# A minibinder against an alphaproteobacterial endonuclease

The starting design is a helical minibinder of 76 residues, set against an endonuclease from Alphaproteobacteria. The target sequence may represent just one domain of that protein.

Target: MAREYFVYILASQRNGTLYVGVTSDLSRRVWEHREGSSSGFTRKYGVTRLVCYESFQDIGDAIRREKVLKRWRRVWKLELIEAENPQWLDLYETLNC

Starting design: QSEAERIDPSFRRLLRRARRRLERGELSPAEARRLFARIKRNLRRYIDRLPENPSEAAAEAVRRTFRLLRAIHAAQ

In silico complex, binder last:
């Protein structure tokens, strides 16, 4: 069985509040943040736009990446997003194509 | 200059080659995609080992490398 794990960044808007997470089901997890999320950081601050994600085959690698990325300086997270998504488009729409 | 802030010789060579080819318009879309992925992977490893308060030189190297990534992405 091929398995994929994702480390992702949500944003409230361009240059807005950022949230870093890890999941085995990116589409469902982002949907939960957008629609079904209970009270929490992302719901409170409207952090729902999927602006960047990275895939991994190994869960340990994904967990390590998430921890390291959470510690990155904000400016480096912004640069990472803009390297491939300079317009801060919501990538959620592309997950179902 | 701490050892954590040193850019590996192989990564330095990769950046030099990529910049040269980009300046000369020598990257096909497929080559641009491969270079982008390789540079991004190396940059992430570099940033991951930087101290919390990196030197000005290290910070500038990171900025310059992200600028290169944006240029390569645009060439795809």
């Amino acid at each position: 069985m091929a398995r994929e794990y994702f480390v992702y960044i949500l944003a409230s808007q361009r240059n807005g509040t950022l949230y870093v997470g890890v999941t085995s089901d990116l589409s469902r997890r982002v949907w939960e943040h957008r629609e079904g999320s209970s009270s929490g950081f992302t719901r409170k601050y409207g952090v729902t736009r999927l602006v960047c994600y990275e895939s991994f085959q190994d869960i340990g690698d994904a967990i390590r990446r998430e921890k390291v990325l959470k510690r990155w300086r904000r400016v480096w997270k912004l640069e990472l997003i803009e390297a491939e998504n300079p317009q801060w488009l919501d990538l959620y729409e592309t997950l179902n194509c | 200059q701490s050892e954590a802030e040193r850019i590996d010789p192989s990564f330095r060579r990769l950046l030099r080659r990529a910049r040269r080819r980009l300046e000369r318009g020598e990257l096909s879309p497929a080559e641009a995609r491969r270079l982008f992925a390789r540079i991004k992977r190396n940059l992430r490893r570099y940033i991951d080992r930087l101290p919390e308060n990196p030197s000005e030189a290290a910070a500038e190297a990171v900025r310059r490398t992200f600028r290169l990534l944006r240029a390569i992405h645009a060439a795809q």

The binder meets a largely helical surface with its second and third helices and the loop between them. Its I47, L50, P54 and V62 gather around target W76, while F66 rests on target E79 and L80, and F36 on target A83 and E84. Salt bridges join binder K40 to target E84, binder R44 to target E54, binder D48 to target R65, and binder R70 to target E79. Binder H73 hydrogen-bonds to the backbone of target E84.

All structures and outcomes here come from computer prediction, with nothing measured in a laboratory. Each mutant is compared with the baseline, the best design up to that point.

## Helix 3 and the surface around target E79

The first mutation is R to H at position 63, in helix 3, and the mutant is predicted to bind better. The arginine has no persistent contact with the target, whereas the histidine lies against target E79 and hydrogen-bonds to it. Binder R70 loses its salt bridge to that glutamate. A compact ring that both packs and bonds may serve E79 better than a flexible, charged chain. H63 enters the baseline.

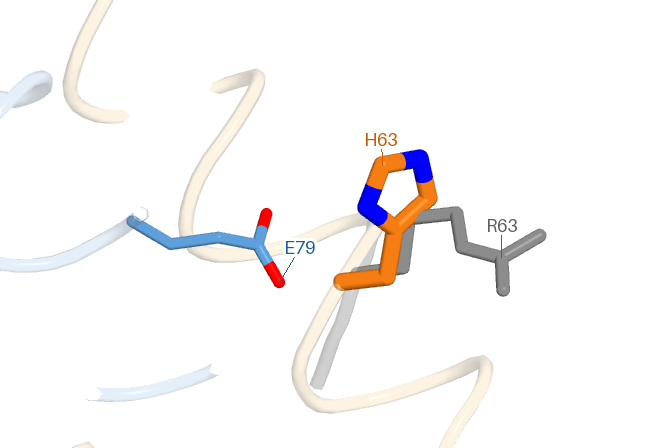
R to H at position 63, with the old side chain in gray, the new one in orange and target E79 in blue. Each close-up shows one of several predicted models, with close polar atoms joined by dashes; the description keeps to bonds found in a majority of the models.

With A to S at position 57, also in helix 3, predicted binding is essentially unchanged. Neither residue makes lasting contact with the target, so the added hydroxyl has no evident partner there. The baseline keeps A57.

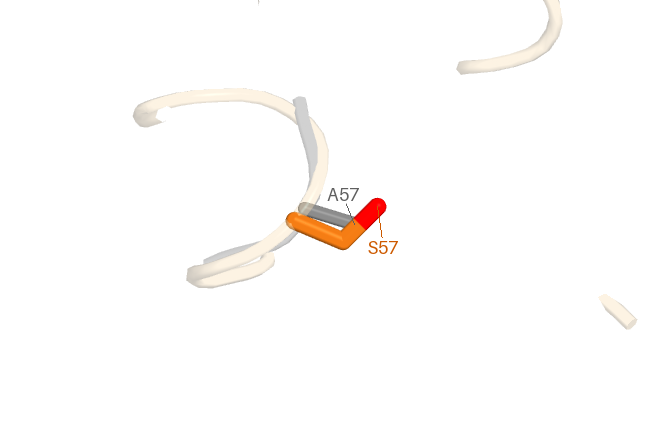
A to S at position 57, with no target residue near enough to be drawn.

Changing F to Y at position 66 gives a far poorer predicted binder. In the baseline, this helix 3 phenylalanine sits against target W72, E79 and L80. The mutant cannot be placed reliably on the target, so its contacts are unknown. Tyrosine adds only a hydroxyl, which suggests that the site lacks either room or a hydrogen-bonding partner for it.

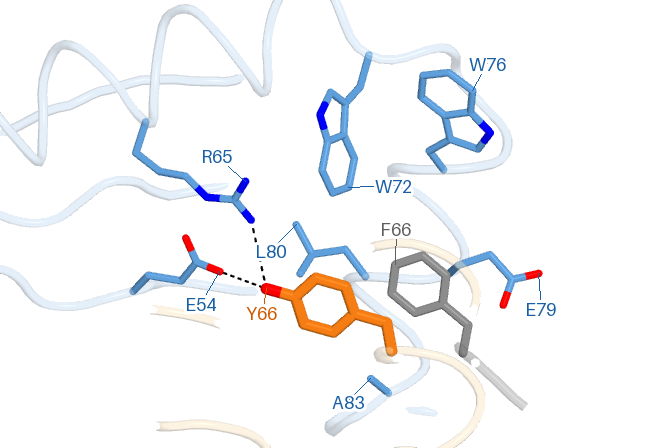
F to Y at position 66, among target residues including W72, W76, E79 and L80.

The mutant with H to N at position 63 scores far below the baseline. Asparagine hydrogen-bonds to target W76, giving up the histidine's bond and packing with target E79. Elsewhere, binder R44 leaves target R65, and binder H73 loses its bond to the backbone of target E84. Hydrogen-bonding ability alone seems insufficient: the ring may give a fit to E79 that neither the smaller amide nor the long arginine achieves.

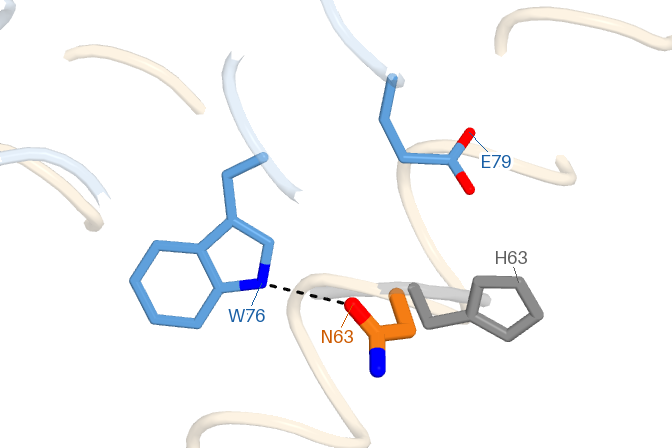
H to N at position 63, beside target W76 and E79.

For F to L at position 66, predicted binding is greatly reduced. No dependable model of the complex emerges to show what replaces the phenylalanine's contacts. Leucine is hydrophobic but smaller and branched. Taken with the tyrosine result, this suggests that the space between target W72, E79 and L80 needs a flat, nonpolar ring of a particular size.

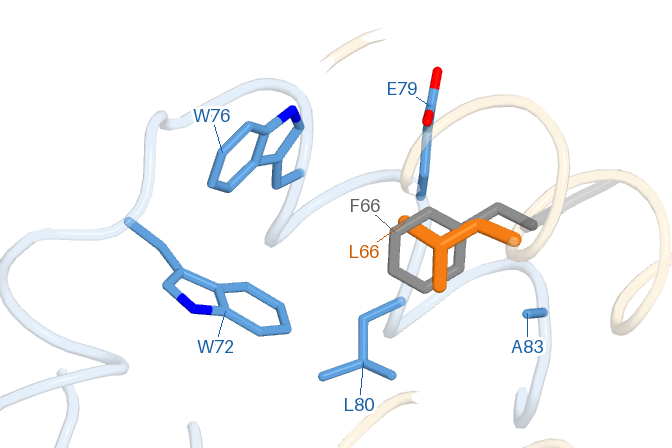
F to L at position 66, with target W72, W76, E79, L80 and A83.

## Helix 2 and the neighboring F66 site

The mutant carrying D to E at position 48, in helix 2, is predicted to bind worse. Aspartate forms a salt bridge with target R65, hydrogen-bonds to target W72 and touches target V68. Glutamate retains only the V68 contact. The charge is the same, so the extra methylene probably carries the carboxylate out of position. D48 stays.

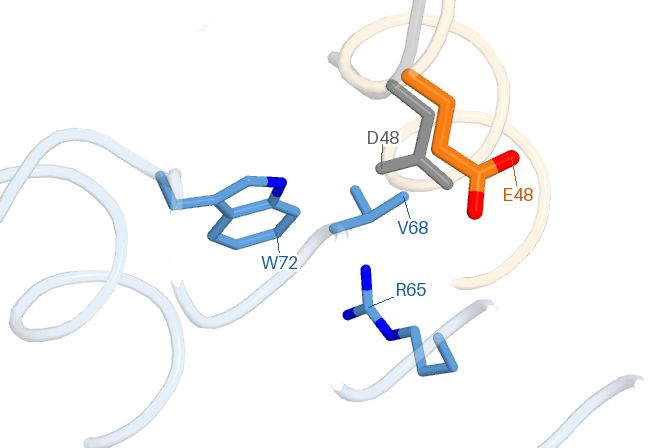
D to E at position 48, near target R65, V68 and W72.

Combining F to R at position 36 with F to L at position 66 yields a much poorer predicted binder. Baseline F36, in helix 2, lies against target E84. An arginine could in principle pair with that glutamate, but the mutant's placement is too uncertain to tell. Since L66 alone causes a large predicted loss, little can be learned about R36.

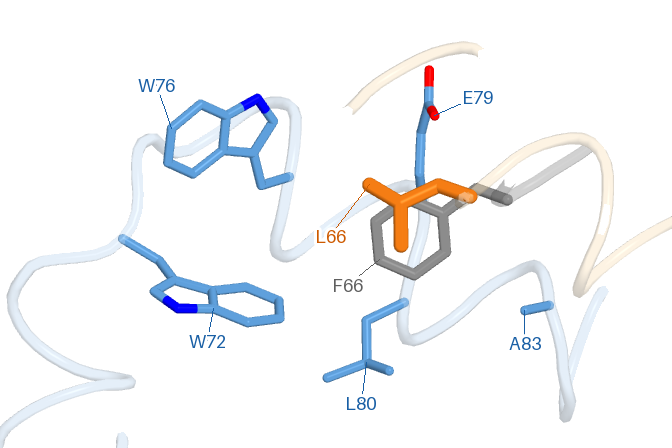
F to L at position 66, one of the paired mutations, with target W72, W76, E79, L80 and A83.

When R to Q at position 44 accompanies F to L at position 66, the mutant scores far below the baseline. Binder R44, in helix 2, pairs with target E54 and rests on target R65 and W72, bringing its positive charge close to that of R65. Glutamine would remove both the attraction and the repulsion. With no trustworthy pose, and L66 enough to account for the drop, its own effect remains open.

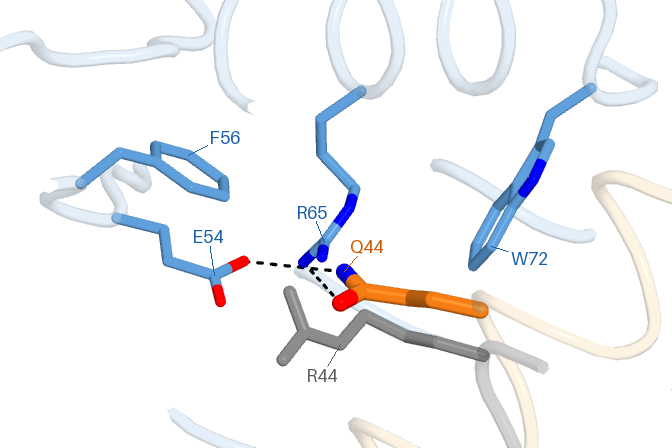
R to Q at position 44, facing target E54, F56, R65 and W72.

## The flanks at target R73 and E84

Together, R to E at position 12 and A to H at position 59 improve predicted binding. Position 12, in helix 1, has no regular target contact with either residue. In helix 3, A59 also has none, but H59 reaches target R73 and W76, and the backbone of binder E52 gains a hydrogen bond to target R73. A ring lying against arginine and tryptophan is a plausible source of the gain, although the altered charge at position 12 could contribute. Both mutations join the baseline.

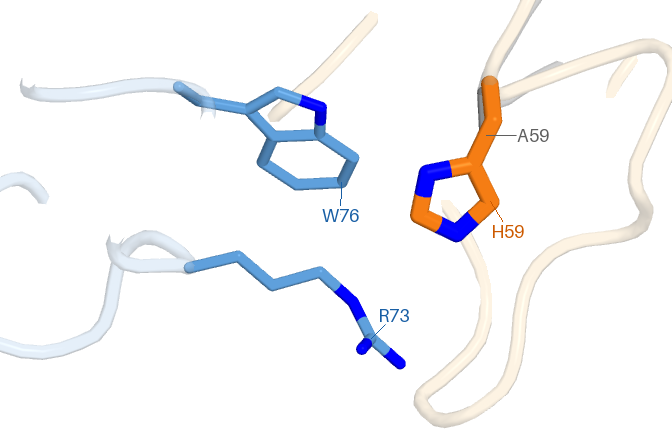
A to H at position 59, next to target R73 and W76.

Pairing H to A at position 59 with H to N at position 73 reduces predicted binding. Alanine only grazes target R73 and loses target W76, and the backbone bond from binder E52 disappears. Further along helix 3, N73 merely brushes target A83 and E84, where the histidine packs against E84 and bonds to its backbone. Both flanks loosen, so the loss cannot be assigned to one mutation. The baseline retains both histidines.

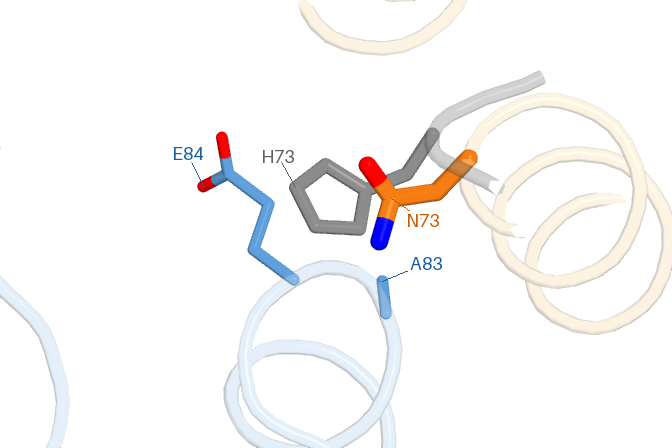
H to N at position 73 of the binder, beside target A83 and E84.

## From target R65 to the central tryptophans and E84

With R to I at position 44, the mutant is predicted to bind better. In the current baseline, binder R44 no longer pairs with target E54 or rests on target W72, but it still presses against the like-charged target R65. Isoleucine keeps the R65 contact and reaches W72 as well. The likely benefit is relief from repulsion, combined with nonpolar packing against the tryptophan. I44 is carried forward.

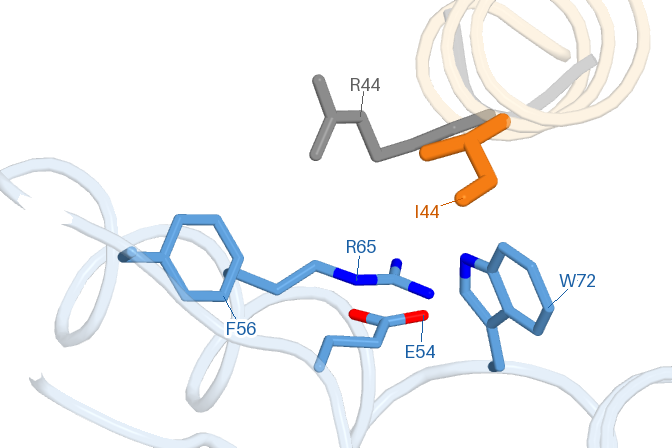
R to I at position 44, with target E54, F56, R65 and W72.

The helix 2 mutations F to M at position 36 and K to I at position 40 make a far poorer predicted binder. F36 covers target A83 and E84, while methionine scarcely reaches A83. K40 now bridges target E54 and E84; isoleucine lies on A83 and E84 but cannot pair with a charge.

Other contacts shift too. Binder I44 trades target R65 for L80, binder R70 regains target E79, and binder E52 and P54 lose target R73 and W76, respectively. Leaving the glutamates without their lysine is probably costly, but the two mutations cannot be separated.

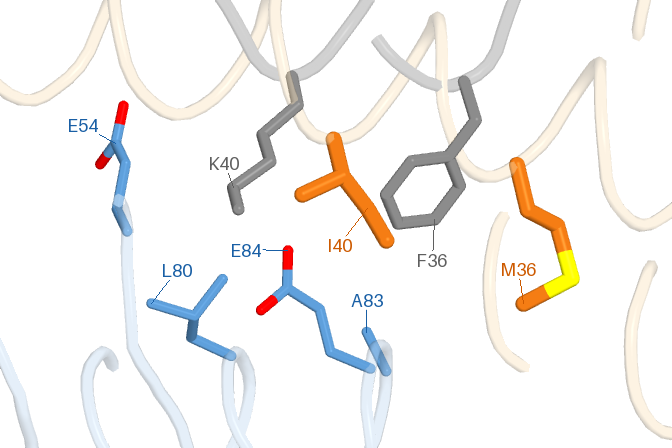
K to I at position 40 and F to M at position 36, near target E54, L80, A83 and E84.

Predicted binding falls steeply with I to A at position 44 plus F to K at position 66. The complex cannot be modelled with confidence. Alanine would offer little surface to target R65 and W72, and lysine would put a charge into the phenylalanine's largely nonpolar site, even with target E79 nearby. Either could be responsible.

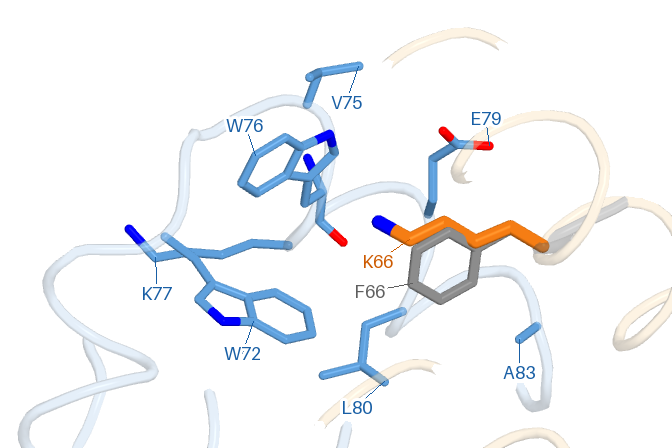
F to K at position 66, with the mutant overlaid on the earlier design's pose near target W72, W76, E79 and L80.

A mutant with F to L at position 36 and H to Y at position 73 is predicted to bind much worse. Leucine loses target A83 and only skims target E84. Tyrosine preserves the histidine's packing and backbone bond at E84 and extends to target P86, while binder L69 gains target A83. The lost ring at position 36 is a possible cause, but these mixed changes do not explain so large a drop.

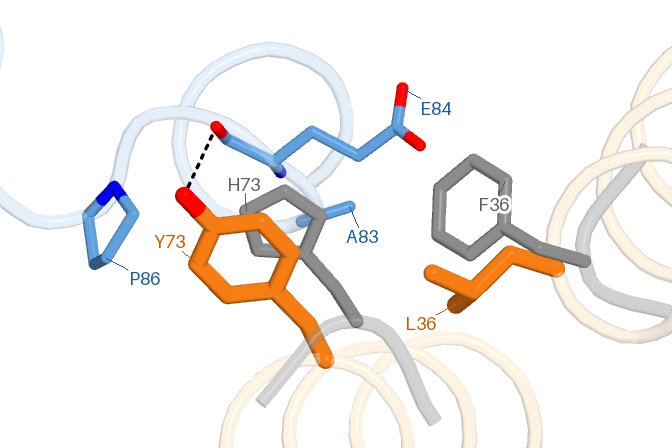
H to Y at position 73 and F to L at position 36, with target A83, E84 and P86.

Replacing P with W at position 54, in the binder's loop, sharply reduces predicted binding. Proline rests on target W76. Tryptophan touches both W76 and target R73, and binder F66 also gains W76. However, binder I47 and L50 lose W76, and binder H59 loses target R73. The bulky ring appears to displace its neighbors, and removing proline may also loosen the loop.

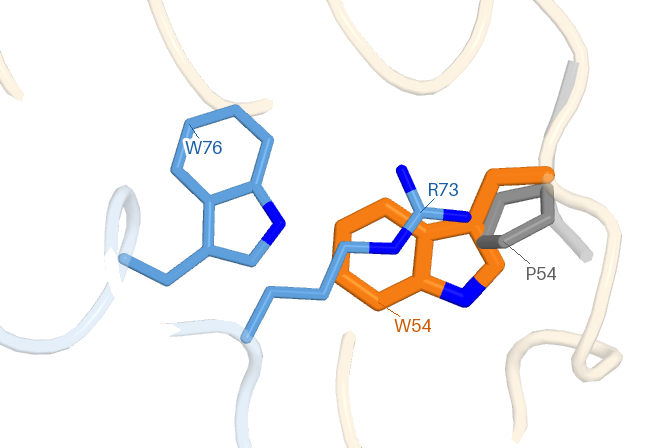
P to W at position 54 of the binder, against target R73 and W76.

The combination of F to Y at position 36 and I to R at position 44 scores far below the baseline. Tyrosine hydrogen-bonds to target E84 and stays against it but loses target A83, and binder H73 loses its bond to the E84 backbone. Arginine gives up target W72 and again brings like charges together at target R65. R44 is already predicted to be poorer than I44, and the larger drop here suggests that Y36 adds a cost of its own.

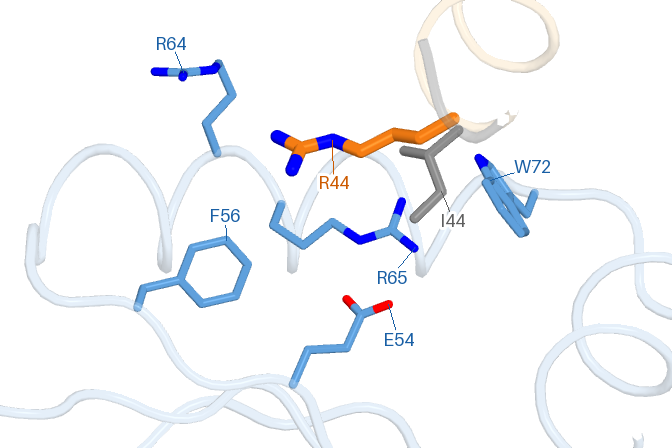
I to R at position 44, facing target E54, F56, R64, R65 and W72.

## The whole interface

The best design carries R to E at position 12, R to I at position 44, A to H at position 59 and R to H at position 63. It is predicted to bind far better than the starting design, and its interface is modelled with confidence.

Final design: QSEAERIDPSFERLLRRARRRLERGELSPAEARRLFARIKRNLIRYIDRLPENPSEAAHEAVHRTFRLLRAIHAAQ

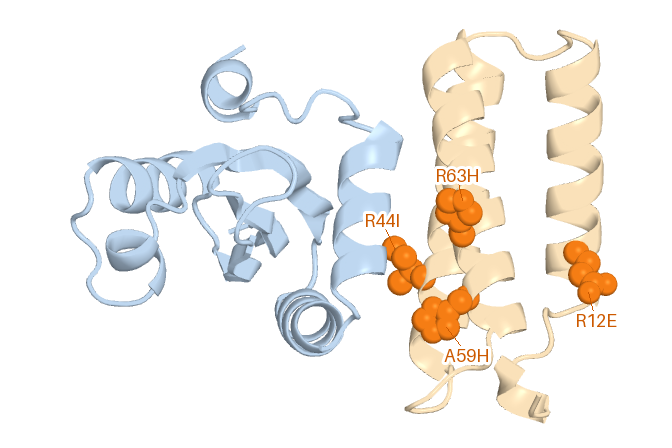
The final complex, with the target in pale blue, the binder in pale orange and the side chains that differ from the start as orange spheres.

The predictions favor a closely fitted nonpolar center around target W72, W76 and L80. Binder F66 is especially sensitive, with neither tyrosine nor leucine able to replace it. Binder I47, L50, P54 and V62 surround target W76, and a bulky tryptophan at position 54 is disfavored. Position 44 does better with nonpolar isoleucine than with a positive charge beside target R65.

Around that center, the predictions favor polar groups of suitable reach: histidine at position 63 for target E79, and aspartate over glutamate at position 48. In the final design, D48 bonds to target W72 without its earlier salt bridge to target R65. Paired mutations give less certain support to binder H59 against target R73 and W76, binder K40 between target E54 and E84, and binder F36 and H73 beside target E84. Substitutions that gain a new contact while disturbing this arrangement, or that assume similar chemistry means a similar fit, are the ones the predictions advise against.